# Changes to an antibody Fv against a Ligilactobacillus minor capsid protein

The target is a minor capsid protein from Ligilactobacillus.

Target sequence: MDLTEMLATKINEMQNLPYPCVINYLSENEGLAIYPVVGSATEFADWAGNLTKNIKYEIQMRGTDPQLCINTMWRIASMLDSLEKLDSKNGSYIFQDLNIDNEPSLTDADTSGHFQYTLGFSVQIYQTKGMLNNG

Starting Fv, numbered sequentially along each chain: VH: EVQLQQSGPELVKPGASVKISCKASGYNFSIGSMHWVKQSHGKSLEWVGYTILHNGETGYNQKFKSKATLTLDNSSRTAYMELRSLTSEDSAVYYCVRTGVFPEGSYKMYWGQGTTLTVSS VL: DIKMTQSPSSMYASLGERVTITCKASQGIGKKLSWFQQKPGKSPKTLIYRADRLSDGVPSRFSGSGSGQDYSLTISSLEYEDMGIYYCLQYYDEPLTFGAGTKLELK

The predicted pose of the binder on its target:
């Protein structure tokens, strides 16, 4: 399932990002990362055996300019909140909806002057019985 | 709120075909699946099959595979069930049922109002 | 095909009474069971999905329970508006199959 890769690609299409968004890796000094929240997924089967899943994500940004970090994170949150479509490249899911769960906020600061900001969101996807069997 | 509006009652002769429609109102017509249920004698319920609203894929109860054809028209937000080679045993009320999770995050099951089919010589 | 055996086929009950209706599946269905209420001349209304989850807008006097092959619908305190026919449905495996119904009448 390529949902995380498609989200990262969509973020990296944004103009004027200070750092590329990397999956599951945040640099010690500065960077932008997306993480699926492990063990957070919920699922529900319909009458046809198709699954609706809700998957939680976090985006984290580190840098030395807190105003740049928070402004960048709000631009990301606004872009994600407006998202109506996010097609899978390999047909492994159908995008349904995305909701911001936690607005961007400061979650860490170190003595070396690095700030970490975090936002949380959830993605609702639909997987047909055929997609699950072919996966 | 999602509502399902079915086409009106049908009185037809044996051997004919009929096409029953089920129009969905509200957002997100691509969410979930549309199922069809036959109710005979005012009590007996049978599942006919489904159409996946996102892509039009279908599945059938083997009992109805030679009787029913399920189709979808996205532009009109309407699912169809065609019943062919009608006999008196096809006389029933037919329901469409939409299942899925809507943008509010809640799981929903909506029943149409039913379409009465009478097959009489 | 999974057979759904619903009991009783009909019953009488008094206002305020606790009512329990059962469905037995011919094999385990993993809680993929729904309960419906149908009043005369009306389409069915979903009460319970996934064996024990209450549908939106359904009064809290309704509850579902069960696992494996054995499932129950309970009305904790019967009200006049609860009269009608109750059905179970398994959606574990195709073809989807319904119970024969339980007619609930005022005593």
């Amino acid at each position: 399932m390529d949902l995380t890769e498609m989200l990262a690609t969509k973020i990296n299409e944004m103009q004027n990002l200070p750092y590329p968004c990397v999956i599951n890796y945040l640099s010690e000094n500065e960077g932008l990362a997306i993480y699926p929240v492990v063990g957070s997924a919920t699922e529900f089967a319909d009458w046809a055996g198709n699954l609706t899943k809700n998957i939680k994500y976090e985006i984290q940004m580190r840098g030395t300019d807190p105003q740049l970090c928070i402004n960048t994170m709000w631009r990301i949150a606004s872009m994600l909140d407006s998202l109506e479509k996010l097609d899978s490249k390999n047909g492994s899911y159908i995008f349904q909806d995305l909701n911001i769960d936690n607005e961007p906020s400061l979650t860490d600061a170190d003595t070396s002057g690095h700030f970490q900001y975090t936002l949380g969101f959830s993605v609702q996807i639909y997987q047909t019985k055929g997609m699950l069997n072919n996966g | 709120e999602v509502q399902l509006q079915q086409s009106g009652p049908e009185l037809v002769k044996p051997g004919a075909s009929v096409k029953i429609s089920c129009k969905a109102s509200g957002y997100n017509f691509s969410i979930g699946s549309m199922h069809w249920v036959k109710q005979s004698h005012g009590k007996s319920l049978e599942w006919v099959g489904y159409t996946i609203l996102h892509n039009g894929e279908t599945g059938y109860n083997q009992k109805f595979k030679s009787k029913a054809t399920l189709t979808l028209d996205n532009s009109s937000r309407t699912a169809y069930m065609e019943l062919r080679s009608l006999t008196s045993e096809d006389s029933a009320v037919y329901y469409c049922v939409r299942t899925g999770v809507f943008p509010e995050g809640s799981y929903k099951m909506y029943w149409g109002q039913g379409t009465t089919l009478t097959v009489s010589s | 095909d999974i057979k759904m055996t619903q009991s009783p086929s009909s019953m009488y009950a008094s206002l305020g009474e606790r009512v329990t209706i059962t469905c037995k599946a011919s094999q385990g269905i993993g809680k993929k069971l729904s309960w419906f209420q149908q009043k005369p001349g009306k389409s069915p209304k979903t009460l319970i999905y996934r064996a024990d989850r209450l549908s939106d807008g359904v009064p809290s006097r309704f509850s579902g329970s069960g696992s494996g092959q054995d499932y129950s619908l309970t009305i904790s305190s019967l009200e006049y508006e609860d009269m009608g026919i109750y059905y179970c449905l398994q959606y574990y495996d195709e073809p989807l199959t319904f119970g024969a119904g339980t007619k609930l009448e005022l005593k």

All structures and binding outcomes here are computed predictions; none is measured in an experiment.

## 1. Heavy-chain Y107->M and light-chain Y91->R

These changes in CDR-H3 and CDR-L3 are predicted to be deleterious. Initially, heavy-chain Y107 lies against target F44 and D46, and light-chain Y91 against target W47. The mutant has no reliable pose; losing either aromatic ring may be responsible. The starting design remains the running best.

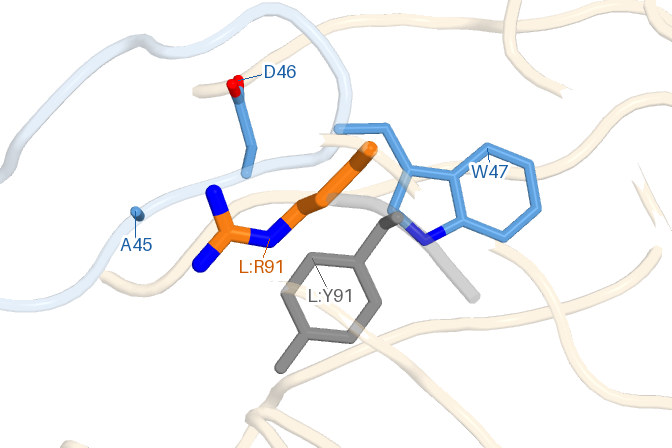
Light-chain Y91->R, with the old side chain gray, the new one orange and target A45, D46 and W47 blue. Throughout, dashed lines are the polar contacts of just the one model drawn; the text counts only contacts that most of the models share.

## 2. Heavy-chain E104->R and light-chain Y91->F

This mutant is predicted to be beneficial and becomes the running best. In CDR-H3, E104 has no consistent partner, whereas R104 hydrogen-bonds to target N99. Light-chain F91 keeps a ring against target W47. The pose shifts, bringing heavy-chain I31 onto target I94, Q96 and Y126 while some other packing is lost, so the gain cannot be assigned to one change or contact.

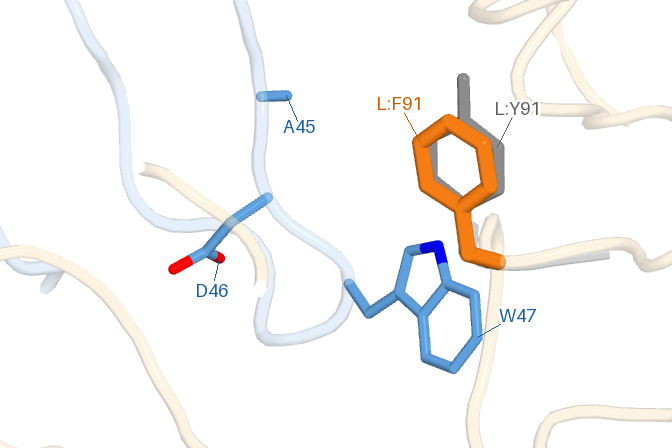
Light-chain Y91->F beside target A45, D46 and W47.

## 3. Heavy-chain T99->I and light-chain F91->Y

Predicted to be deleterious, this pair is dropped. Heavy-chain T99 and light-chain F91 both contact target W47, and T99 also hydrogen-bonds to its backbone. The mutant cannot be placed with confidence, possibly because isoleucine adds bulk and lacks threonine's hydroxyl.

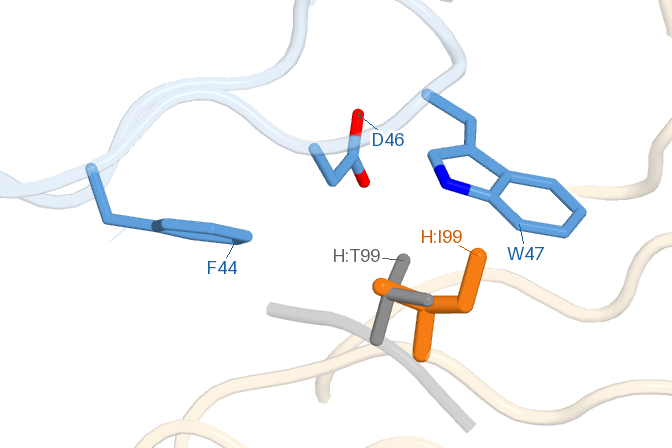
Heavy-chain T99->I near target F44, D46 and W47.

## 4. Heavy-chain Y50->D and V101->Y

The predicted effect is strongly deleterious. Y50 in CDR-H2 covers target A48, while V101 in CDR-H3 only grazes target Q96. No dependable pose emerges afterwards. A carboxylate may be a poor neighbour for alanine's methyl group, or the new tyrosine may need too much room.

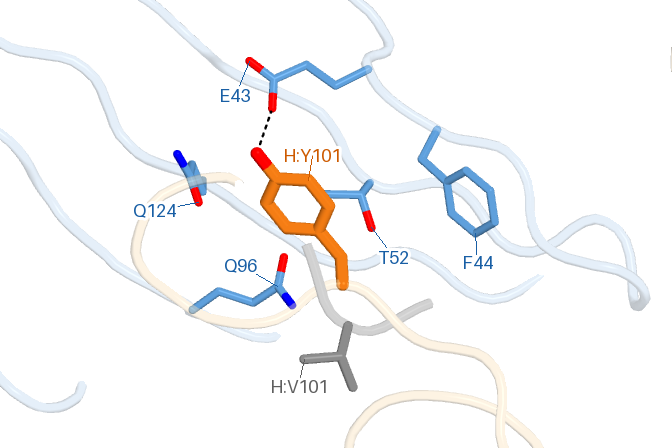
Heavy-chain V101->Y with target F44, T52, Q96 and Q124.

## 5. Heavy-chain I31->N and H54->F

Together these changes are predicted to be deleterious. I31 in CDR-H1 rests on target I94, Q96 and Y126, and H54 in CDR-H2 on target I94 and M131. Altering both may disturb this shared, largely nonpolar patch, but the mutant's pose is too uncertain to tell.

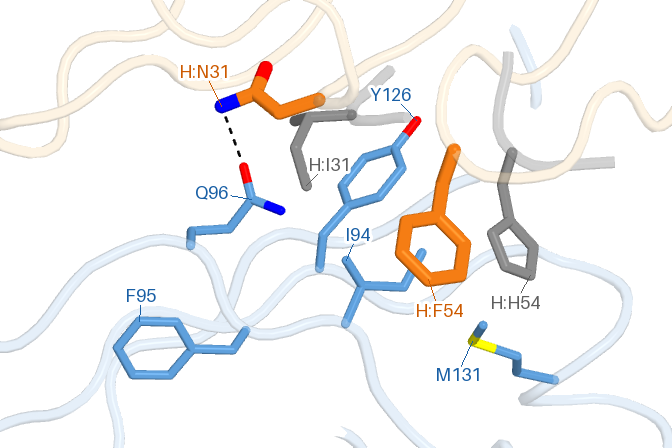
Heavy-chain I31->N and H54->F around target I94, Q96, Y126 and M131.

## 6. Light-chain E94->H

This CDR-L3 change is predicted to be beneficial and is carried forward. The glutamate makes no lasting contact, whereas histidine hydrogen-bonds to the backbone of target W47 and lies against target A48. Its ring, able both to pack and to form hydrogen bonds, appears to suit this loop. Heavy-chain Y27 also gains a hydrogen bond to target Q96.

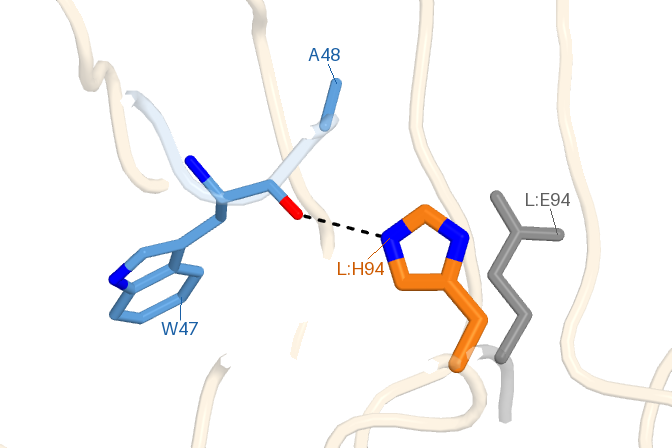
Light-chain E94->H beside target W47 and A48.

## 7. Heavy-chain S33->V and T99->H

The mutant is predicted to be strongly deleterious. S33 in CDR-H1 hydrogen-bonds to target D46, while T99 touches target D46 and W47 and bonds to the latter's backbone. With both replaced there is no reliable pose, suggesting that small hydroxyl-bearing side chains fit this site.

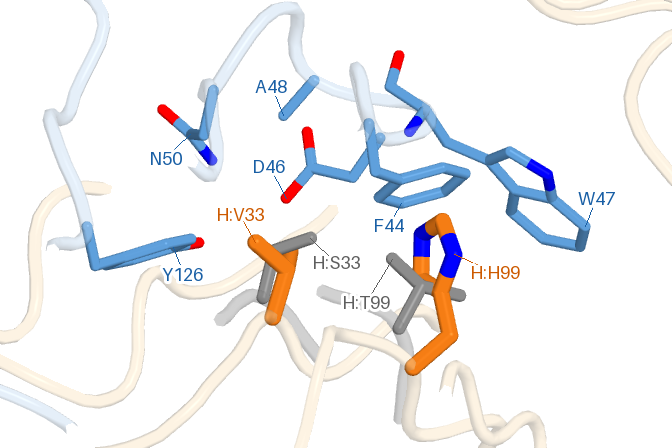
Heavy-chain S33->V and T99->H around target D46, W47, A48 and N50.

## 8. Heavy-chain V97->M

Methionine at the base of CDR-H3 is predicted to be deleterious. Like valine, it contacts target W47, but hydrogen bonds from heavy-chain T99 to target W47 and from heavy-chain G32 to target Y126 disappear. The longer side chain may displace its neighbours, outweighing new packing between heavy-chain F102 and target N54.

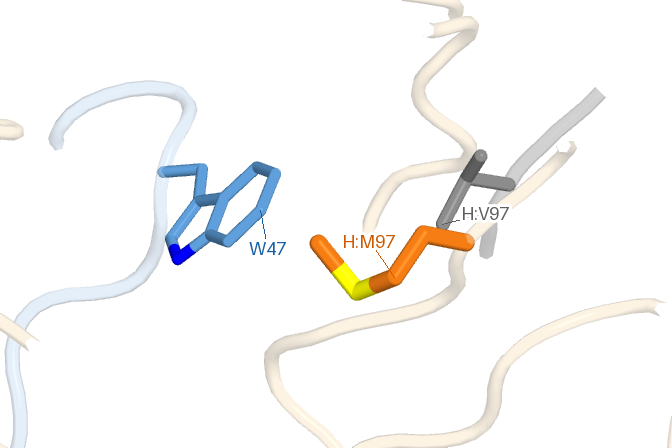
Heavy-chain V97->M next to target W47.

## 9. Heavy-chain S30->G

This change is predicted to be neutral and is not kept. The CDR-H1 serine only brushes target I94 and Y126, and glycine still brushes I94, so the side chain probably contributes little.

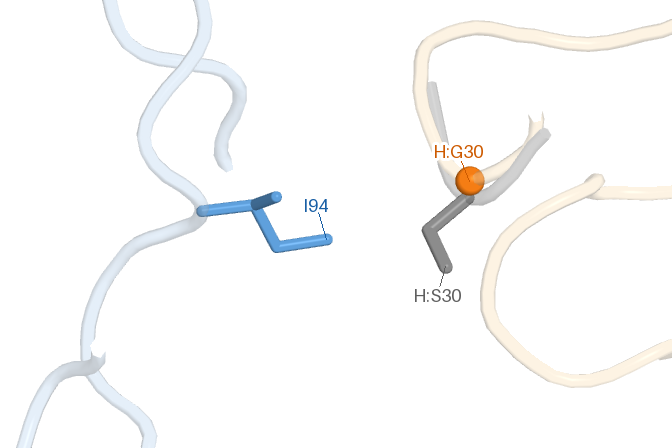
Heavy-chain S30->G near target I94.

## 10. Heavy-chain F102->Y and light-chain L96->K

A strongly deleterious effect is predicted. Heavy-chain Y102 reproduces phenylalanine's contacts with target F44, T52 and Q96. Light-chain K96 touches target W47, as leucine does, and adds a hydrogen bond to its backbone, but light-chain H94 loses its own bond there. Placing a charge in the nonpolar pocket around the tryptophan is a plausible cost, although this mutant does not isolate it.

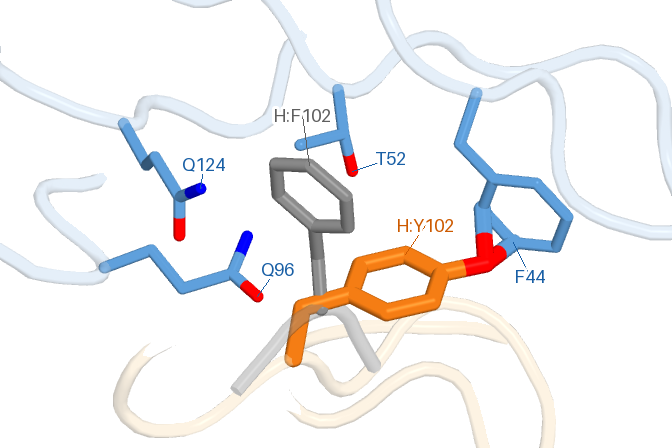
Heavy-chain F102->Y with target F44, T52, Q96 and Q124.

## 11. Heavy-chain R104->I

Isoleucine here is predicted to be strongly deleterious. In the running best, arginine only skims target D97 and Q124; isoleucine has no persistent contact. Those faint contacts do not explain so large an effect, though a hydrophobic residue may be ill suited to this polar, acidic surface.

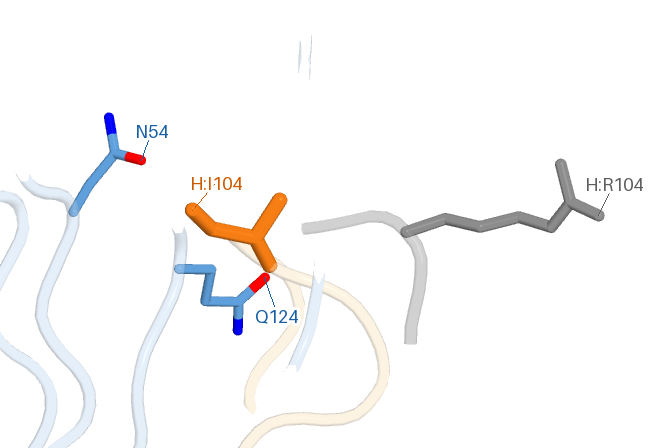
Heavy-chain R104->I near target N54 and Q124, with the old binder superimposed on the new pose.

## 12. Heavy-chain Y27->S

Shortening this CDR-H1 residue is predicted to be deleterious. Tyrosine both packs against and hydrogen-bonds to target Q96, which serine apparently cannot reach. Heavy-chain I31 also loses target I94 and Y126, while heavy-chain V101 gains contacts that seem not to compensate.

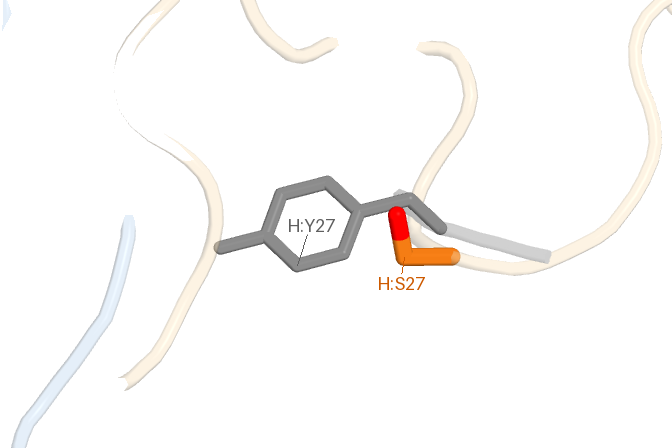
Heavy-chain Y27->S, with the old binder superimposed on the new pose and no target residue near enough to draw.

## 13. Heavy-chain I31->V and light-chain Y49->R

This combination is predicted to be strongly deleterious. Where heavy-chain I31 covers target I94, Q96 and Y126, the shorter valine merely grazes Q96. In the light-chain framework, Y49 lies against target F44 and hydrogen-bonds to the backbone of target A45; arginine does neither. Either loss could matter.

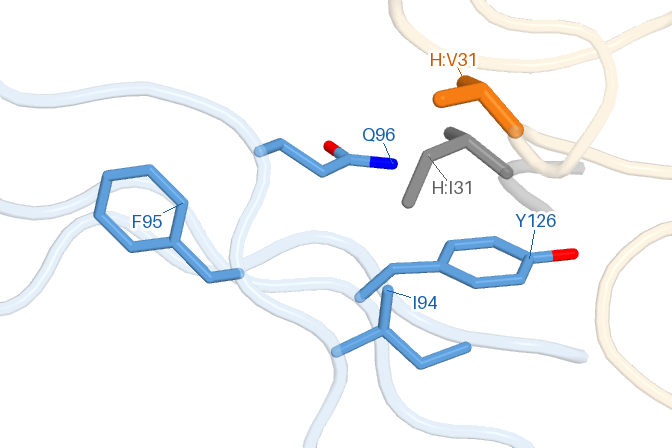
Heavy-chain I31->V beside target I94, F95, Q96 and Y126.

## 14. Light-chain L96->Y

The prediction for this CDR-L3 change is strongly deleterious. Leucine lines the pocket for target W47, and the tyrosine mutant has no trustworthy pose. Read alongside the lysine in mutant 10, this suggests a preference for a moderately sized nonpolar side chain.

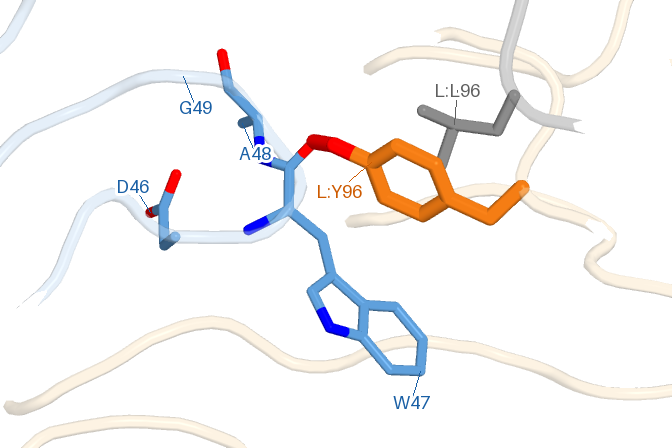
Light-chain L96->Y with target D46, W47, A48 and G49.

## 15. Heavy-chain F102->M and P103->E

These adjacent CDR-H3 changes are predicted to be strongly beneficial, and both enter the running best. M102 retains the packing against target F44 and T52 and the backbone hydrogen bond to target Q96, and also reaches target N54 and Q124. P103 scarcely meets target Q96, while E103 sits near the like charge of target D97, normally an unfavorable arrangement. Methionine's flexibility or release of the proline's backbone constraint may outweigh that repulsion.

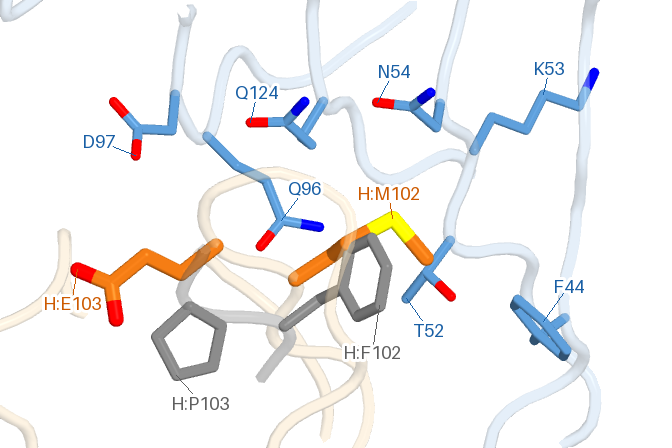
Heavy-chain F102->M and P103->E among target F44, T52, N54, Q96, D97 and Q124.

## 16. Heavy-chain I31->S and light-chain F91->Y

The pair is predicted to be beneficial and is retained. By now heavy-chain I31 packs only against target Q96; serine keeps that contact and adds a hydrogen bond, a reasonable match for glutamine. Light-chain Y91, the starting residue, contacts target W47 as phenylalanine does. Heavy-chain Y27 and N28 gain hydrogen bonds to target D97 and the Q96 backbone, respectively, and heavy-chain E103 is no longer close to target D97. This polar network may explain the gain, though neither change is tested alone.

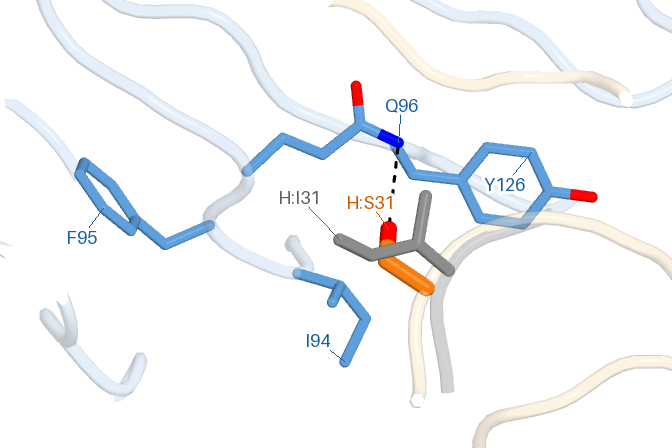
Heavy-chain I31->S beside target I94, F95, Q96 and Y126.

## 17. Heavy-chain R104->H and light-chain Y49->L

This mutant is predicted to be neutral, leaving the running best unchanged. Heavy-chain R104 now forms salt bridges with target D81 and D97 and hydrogen bonds to the backbones of target D81 and L98; histidine only brushes target D97, N99 and Q124. Light-chain L49 keeps little of tyrosine's contact with target F44. The contacts do not explain why these losses are tolerated.

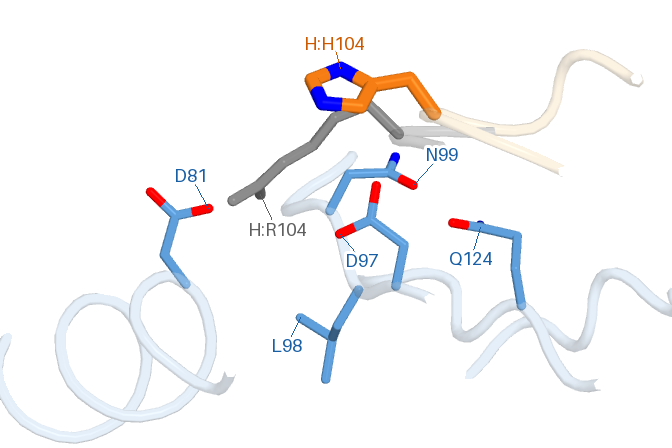
Heavy-chain R104->H with target D81, D97, L98, N99 and Q124.

## The final design and what the predictions favor

The overall best is mutant 16: VH: EVQLQQSGPELVKPGASVKISCKASGYNFSSGSMHWVKQSHGKSLEWVGYTILHNGETGYNQKFKSKATLTLDNSSRTAYMELRSLTSEDSAVYYCVRTGVMERGSYKMYWGQGTTLTVSS VL: DIKMTQSPSSMYASLGERVTITCKASQGIGKKLSWFQQKPGKSPKTLIYRADRLSDGVPSRFSGSGSGQDYSLTISSLEYEDMGIYYCLQYYDHPLTFGAGTKLELK

It carries heavy-chain I31->S, F102->M, P103->E and E104->R, plus light-chain E94->H. Relative to the start, these changes are together predicted to be strongly beneficial, and the interface is modelled with confidence.

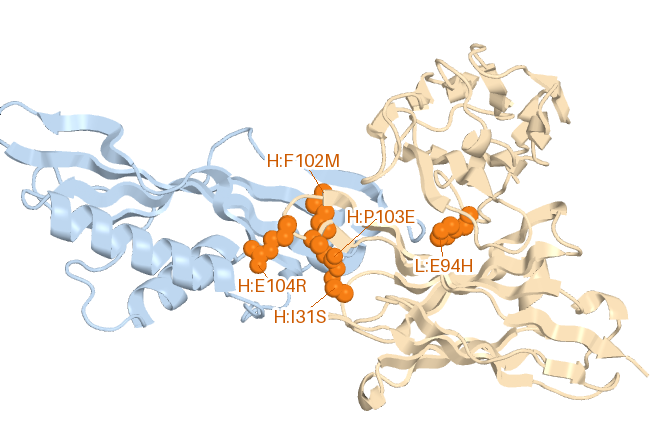
The final complex, with the target pale blue, the binder pale orange and side chains that differ from the start as orange spheres.

The predictions favor a close-fitting, largely nonpolar pocket for target W47, built from heavy-chain H35, V97, T99, M109 and W111 and light-chain F36, L89, L96 and an aromatic residue at 91. Around it, heavy-chain S33 and T99 and light-chain H94 supply hydrogen bonds to target D46 and the W47 backbone.

Along target residues 94 to 99, they favor hydrogen-bonding residues at heavy-chain Y27, N28 and, in the final pose, S31. Heavy-chain 104 suits arginine, with histidine tolerated in one paired change. Flexible heavy-chain M102, introduced with E103, spans target F44, T52, N54 and Q124, while heavy-chain Y107 and light-chain Y49 add rings against target F44.

The predictions argue against added bulk or positive charge in the tryptophan pocket, replacing both hydroxyl residues at heavy-chain 33 and 99, shortening heavy-chain Y27, and isoleucine at heavy-chain 104.